Side-chain substitutions in a nanobody against a nucleotidyl transferase domain protein

The target was Polymerase nucleotidyl transferase domain-containing protein: MKVDLTSLMAELKEGLQTLYGDRLKGLYLFGSYARHEADEESDVDVLVVLDRVDNYSQEIDRTGQMVSVLSLEHGVTISRVFATEQRWLEDQTMFFLNVREEAVPV

The starting nanobody, numbered sequentially rather than by an antibody scheme: QVQLQESGGGLVQPGSSLRLSCAASGFTFDDSIMAWVRQAPGKGPEWVSSIIVVGGNTWYATSVKGRFSISRDNPSKTLYLQMNSLRPEDSAVYYCAREDLDYNGPSKEYRGQGTQVTVSS

This is the structural model for those sequences.
Amino acid sequence: MKVDLTSLMAELKEGLQTLYGDRLKGLYLFGSYARHEADEESDVDVLVVLDRVDNYSQEIDRTGQMVSVLSLEHGVTISRVFATEQRWLEDQTMFFLNVREEAVPV
Amino acid sequence: QVQLQESGGGLVQPGSSLRLSCAASGFTFDDSIMAWVRQAPGKGPEWVSSIIVVGGNTWYATSVKGRFSISRDNPSKTLYLQMNSLRPEDSAVYYCAREDLDYNGPSKEYRGQGTQVTVSS
């Protein structure tokens, strides 16, 4: 089954807007899907930008059901990374430097 | 205090495999982005791979995707890099790196002392 990426991203954004409201500061696609290098085994990698992240595991738990439902419906694994707006804009660690280079806004 | 100890490097021929290990202590392992970063002589550091320890999501630089695999063992607080189909351009000092997930600003990256990988015919 091929992923309808446009539909998936629209549904994901709508779900995150419902969960976070004004806390949601951005949503970005990165990784192989953003690079147009994905295959059938590729995760859909997304960066969720929030106003605050006080407990990373709590954000994983908060989004878990929605992400699981969308992953099942679209036949793909969705991998999510959370970062604050400041960290997303300013972090100079190698992971975030790489993500910023390839990320596509949703 | 964050402590990272890399091991498993060596001198190998092209096409060989190596497995690097990184023993970690002094921080909550699950609250980390862990990474492998390499640096060849006279060059700047190059990101190789990352894993978010909680959840286990992984990412790779284009230059190593399909050949290298990052993993971890949470009970032993150990990070691994499986390197297959090694090439001379993979020669570098490989560093294990860590940053916090729970901070609301730019994070500090901590690195170990590194382990040398040399791929030479």

All the structures and binding effects described here were computed, and none was measured.

The first mutant carried E109→I in the binder's CDR3, where the glutamate rested against target T93. Predicted affinity fell sharply, and the starting design remained the running best. The mutant could not be placed reliably on the target, so it had no new contacts to inspect. A flexible polar side chain may have suited the threonine better than a branched hydrocarbon.

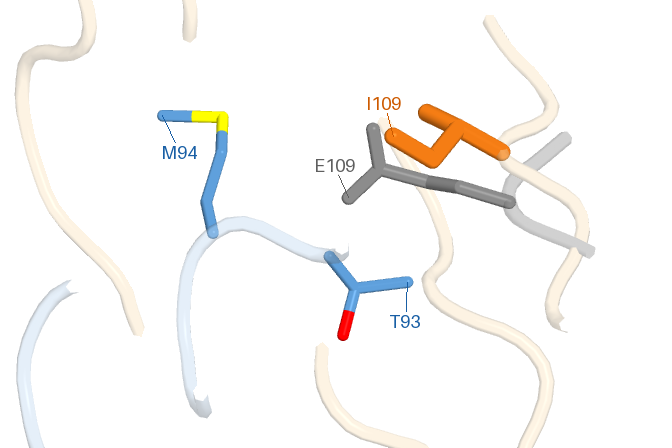
E109→I near target T93 and M94, with the old side chain in gray, the new one in orange and target residues in blue. In every panel, a dashed line is a polar contact in that particular model; the text counts only contacts that most of the models share.

S50→D changed a CDR2 serine that lay against target F95. This mutant came out behind in the prediction and was dropped. Its binding geometry was uncertain, but a carboxylate is costly to shield from water, and the space beside that aromatic ring probably favored something small and neutral.

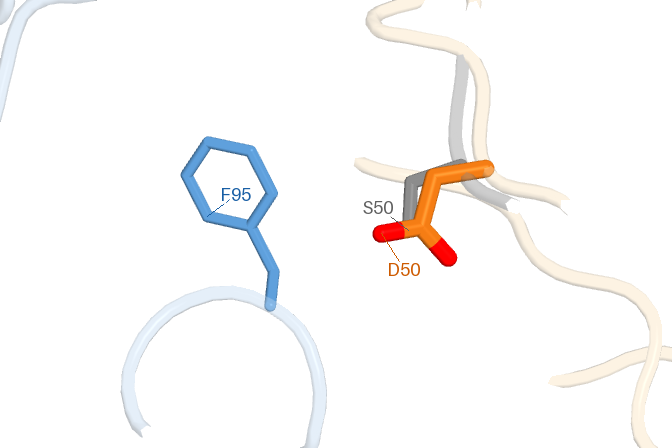
S50→D beside target F95.

Next came D100→Y in CDR3, where the aspartate used its backbone to hydrogen-bond to target R87. The result was a large predicted loss, so D100 stayed. No dependable model of the complex emerged. Tyrosine has the same backbone groups, so that bond alone did not explain the loss. The bulky ring may have distorted the loop, or the negative charge may have mattered near the arginine.

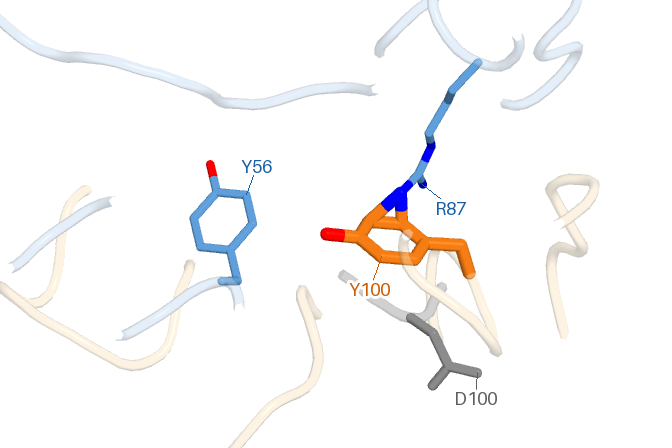
D100→Y with target Y56 and R87.

Y103→T replaced a CDR3 tyrosine that only grazed target R87. Predicted affinity rose, and this mutant became the running best. The threonine made just as little contact with R87, but the neighboring binder residue, N104, gained a backbone hydrogen bond to target T84. The smaller side chain plausibly let the loop settle more closely against the target.

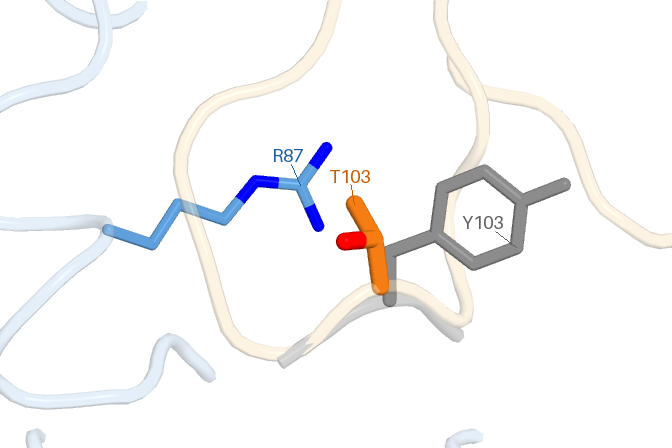
Y103→T beside target R87.

Farther along CDR3, P106→N removed a proline that sat against target Q86, E90 and D91. The mutant came out far behind in the prediction and was set aside. It had no trustworthy bound arrangement. Proline restricts the backbone, so the more flexible asparagine may have cost the loop a shape it needed.

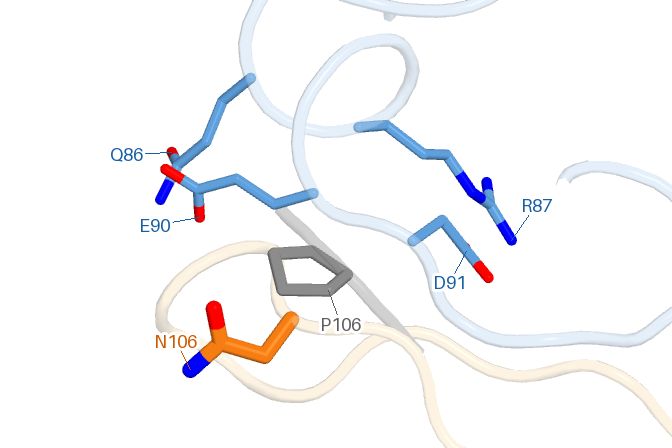
P106→N, overlaid on the earlier design's pose, with target Q86, R87, E90 and D91.

A double mutant combined I33→Y in CDR1 with W59→T in CDR2. The isoleucine had touched target F96, while the tryptophan had lain against target F30, D45, V81 and F95 and hydrogen-bonded to D45. Predicted affinity fell steeply, and neither substitution was kept. The complex could not be modelled with confidence. Threonine seemed a poor replacement for an indole that offered both a broad hydrophobic face and a hydrogen-bond donor, but crowding by the new tyrosine could also have contributed.

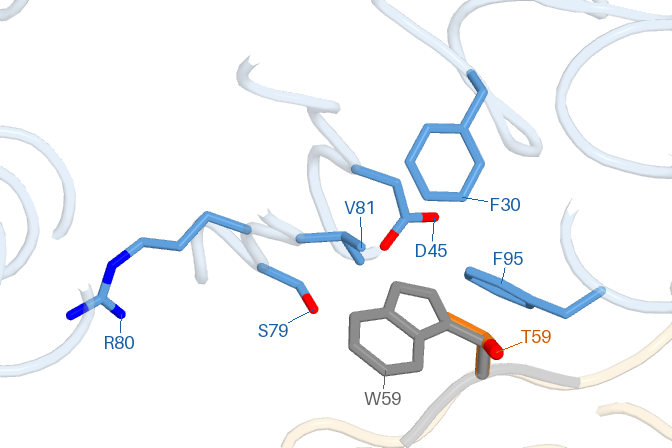
W59→T, overlaid on the earlier design's pose, with target residues including F30, D45, V81 and F95.

Another pair was N57→E in CDR2 and K108→I in CDR3. The asparagine had only brushed target S79 and R80, and the lysine had been in marginal contact with target T93. Together the substitutions gave a large predicted loss, leaving the running best unchanged. The mutant's placement was unreliable, and such light original contacts did not explain the effect or show which change caused it.

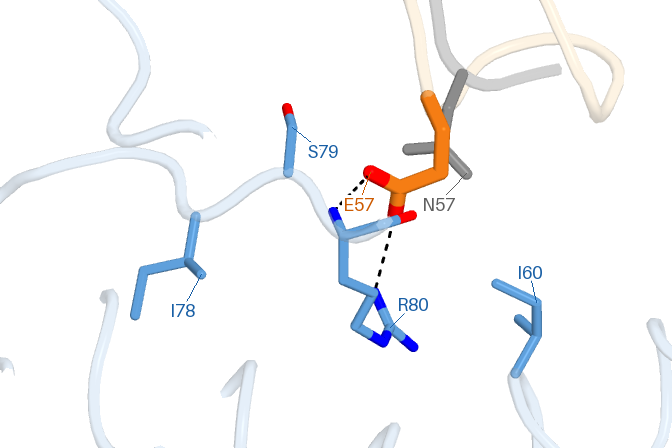
N57→E with target I60, I78, S79 and R80.

D102→N swapped an acid for its amide at a CDR3 position that skimmed the target from V53 to Y56. This one came out ahead in the prediction and was carried forward alongside T103. The asparagine hydrogen-bonded to the backbone of target Y56. Aspartate had made such a bond in the starting model too, so the benefit may have owed as much to removing a negative charge near target D54.

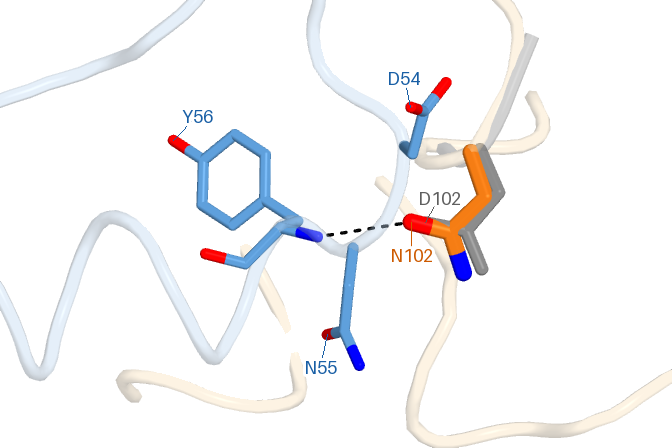
D102→N with target D54, N55 and Y56.

In CDR2, V54→D altered a valine that lightly touched target Y56, S57 and I60. The predicted loss was large, and the valine was retained. With no credible bound structure, the cause was uncertain, but a charged group probably fitted poorly beside this mostly hydrophobic patch of helix.

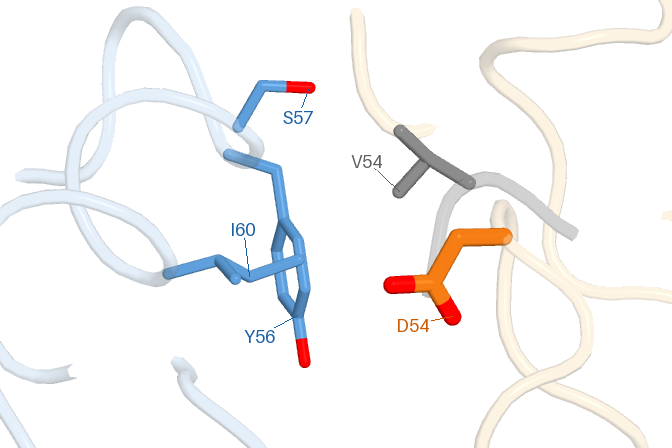
V54→D, overlaid on the earlier design's pose, with target Y56, S57 and I60.

I33→L changed the CDR1 isoleucine that leaned on target F96. It brought a predicted gain and joined the running best. The leucine lay against target F95 instead. The two side chains have the same size and similar hydrophobicity, so the likely difference was shape, with leucine's more distant branch point fitting this aromatic patch better.

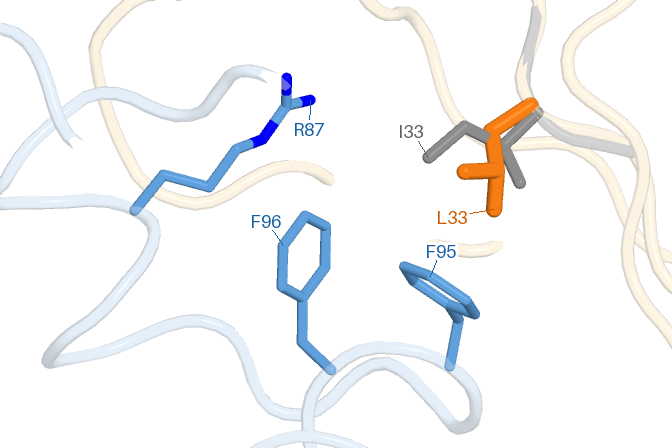
I33→L with target R87, F95 and F96.

G55→D in CDR2 was then paired with E99→T in CDR3. The glycine had scarcely reached target I60. The glutamate had formed a salt bridge with target R87, hydrogen-bonded to T93 and touched T93 and F96, while sitting near the like charge of target D91. Predicted affinity rose, and both substitutions entered the running best.

Binder D55 now rested on target I60, and binder T99 hydrogen-bonded to R87 and still touched T93. Binder N102 gained contact with target D54, while the hydrogen bonds from binder N57 to target S79 and from the L101 backbone to target R87 disappeared, as did the packing of W59 against target D45. Added surface at position 55 or reduced repulsion at 99 could have helped, and this mutant alone could not separate them.

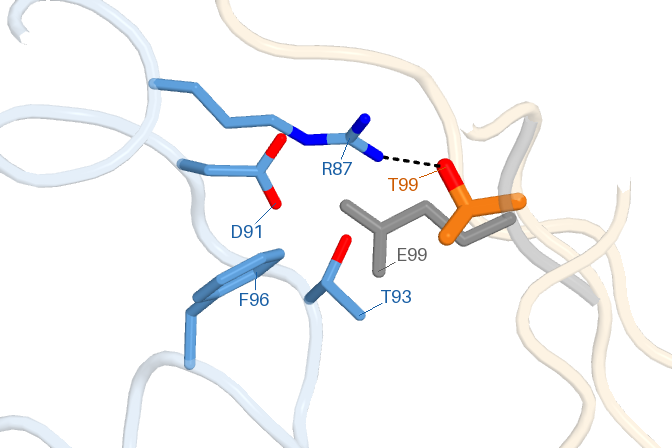
E99→T with target R87, D91, T93 and F96.

L101→V shortened a CDR3 leucine that lay on target Y56. Predicted affinity was about the same, so the leucine stayed. Valine still reached Y56, which probably preserved what the position contributed. Elsewhere contacts were traded, with binder L33 picking up target F96, for example, and binder I52 losing target V81.

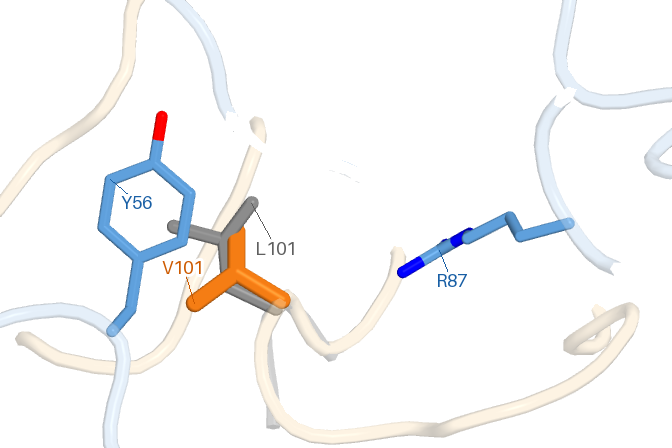
L101→V with target Y56 and R87.

L101→Y put an aromatic ring in place of that same leucine on target Y56. The mutant came out level in the prediction and was not adopted. The tyrosine touched target Y56, R87 and F96 and hydrogen-bonded to the backbone of F82, and CDR2 gained contacts too. However, binder T99 lost its bond to R87 and binder N102 lost contact with target D54. The gains and losses may have offset each other.

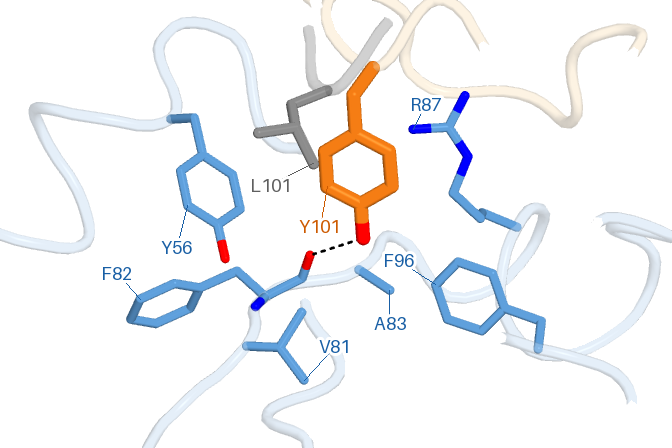
L101→Y with target residues including Y56, F82, R87 and F96.

N57→E appeared again, now with T103→V. The CDR2 asparagine had been at the edge of contact with target S79 and R80, and the CDR3 threonine by this stage rested on target R87. There was no clear predicted change, and the running best stood. Binder E57 touched and hydrogen-bonded to S79 but approached the like charge of target D43, while V103 only grazed target V53, T84 and R87. Tolerance of E57 here cast suspicion on K108→I in the earlier pair, although the backgrounds differed and that substitution was never tested alone.

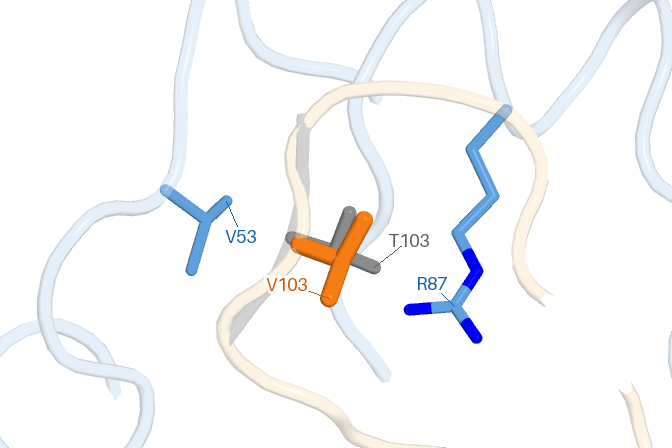
T103→V with target V53 and R87.

Within CDR3, L101→V was combined with S107→T. The leucine had contacted target Y56, and the serine's backbone had hydrogen-bonded to target D91. Predicted affinity held roughly steady, and neither change was taken up. Both interactions survived, although binder I52 again lost target V81. A bond made through the backbone would be expected to tolerate so conservative a swap.

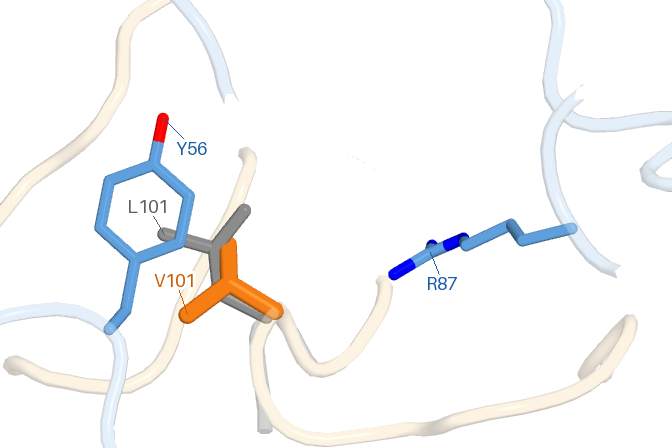
L101→V in the double mutant, with target Y56 and R87.

T99→E restored the original glutamate in CDR3, where threonine had hydrogen-bonded to target R87 and touched T93. The prediction was essentially a tie, so T99 remained. The glutamate recovered its salt bridge to R87, its hydrogen bond to T93 and its contact with F96, along with its proximity to target D91. Attraction and repulsion may have roughly balanced. Since D55 was still present in the binder, this pointed to G55→D as the likelier source of the earlier paired gain.

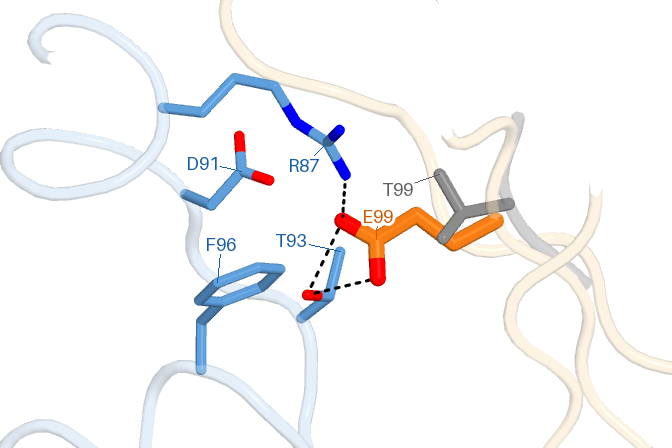
T99→E with target R87, D91, T93 and F96.

S50→Y enlarged the CDR2 serine next to target F95. Predicted affinity fell, and the serine was kept. The tyrosine pressed against target M94 and F95 and hydrogen-bonded to N98 and the F95 backbone, and CDR3 gained hydrogen bonds as well. But the binder's framework W47 lost its hold on M94 and F95. The new ring apparently displaced a more valuable interaction, which agreed with S50→D in suggesting a site for a small, neutral residue.

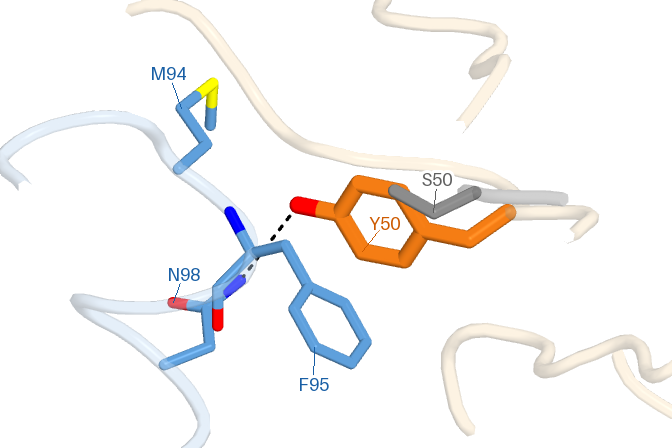
S50→Y with target M94, F95 and N98.

T58→R changed a CDR2 threonine that had no consistent contact with the target. The mutant showed neither a clear predicted gain nor a loss and was not retained. The arginine found no lasting partner either, probably the reason it mattered so little, although binder N102 and P106 lost contact with target D54 and D91, respectively.

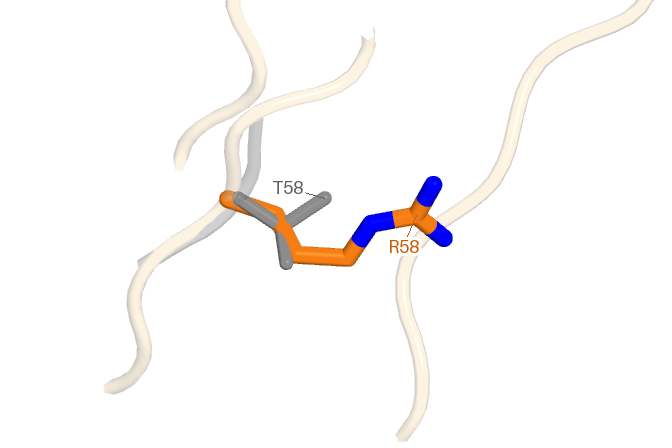
T58→R, with no target residue close enough to be drawn.

The best design overall carried I33→L, G55→D, E99→T, D102→N and Y103→T, and it came out far ahead of the starting nanobody in the prediction, with a confidently modelled interface.

Its sequence was: QVQLQESGGGLVQPGSSLRLSCAASGFTFDDSLMAWVRQAPGKGPEWVSSIIVVDGNTWYATSVKGRFSISRDNPSKTLYLQMNSLRPEDSAVYYCARTDLNTNGPSKEYRGQGTQVTVSS

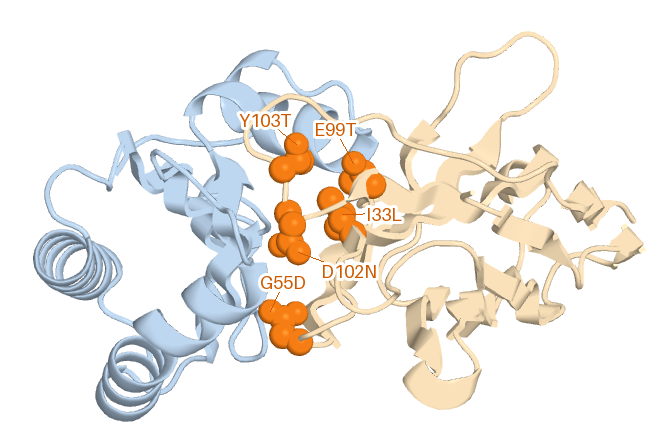
The whole final complex, with the target in pale blue, the binder in pale orange and side chains that differ from the start as orange spheres.

Against this target, the predictions favored a hydrophobic binder face over target M94 and F95, built from L33, V37, W47 and W59, with a small, neutral S50 leaving room for W47. Leucine suited position 33 better than isoleucine, and W59 also reached target F30 and V81 and hydrogen-bonded to D45. Binder I52 and L101 covered target Y56, with valine or tyrosine serving about equally at 101, while binder D55 added contact with target I60.

Along CDR3, the predictions favored mostly compact polar residues: threonine or glutamate at 99, aspartate at 100 and threonine at 103 around target R87, and asparagines at 102 and 104 beside target D54. They also favored keeping binder P106 and E109. The changes to avoid were aspartate at binder position 50 or 54, tyrosine at 50, 100 or 103, asparagine at 106 and isoleucine at 109, along with the pairs I33→Y with W59→T and N57→E with K108→I. Larger side chains at 50 and 101 added contacts at the expense of existing ones and brought no predicted gain.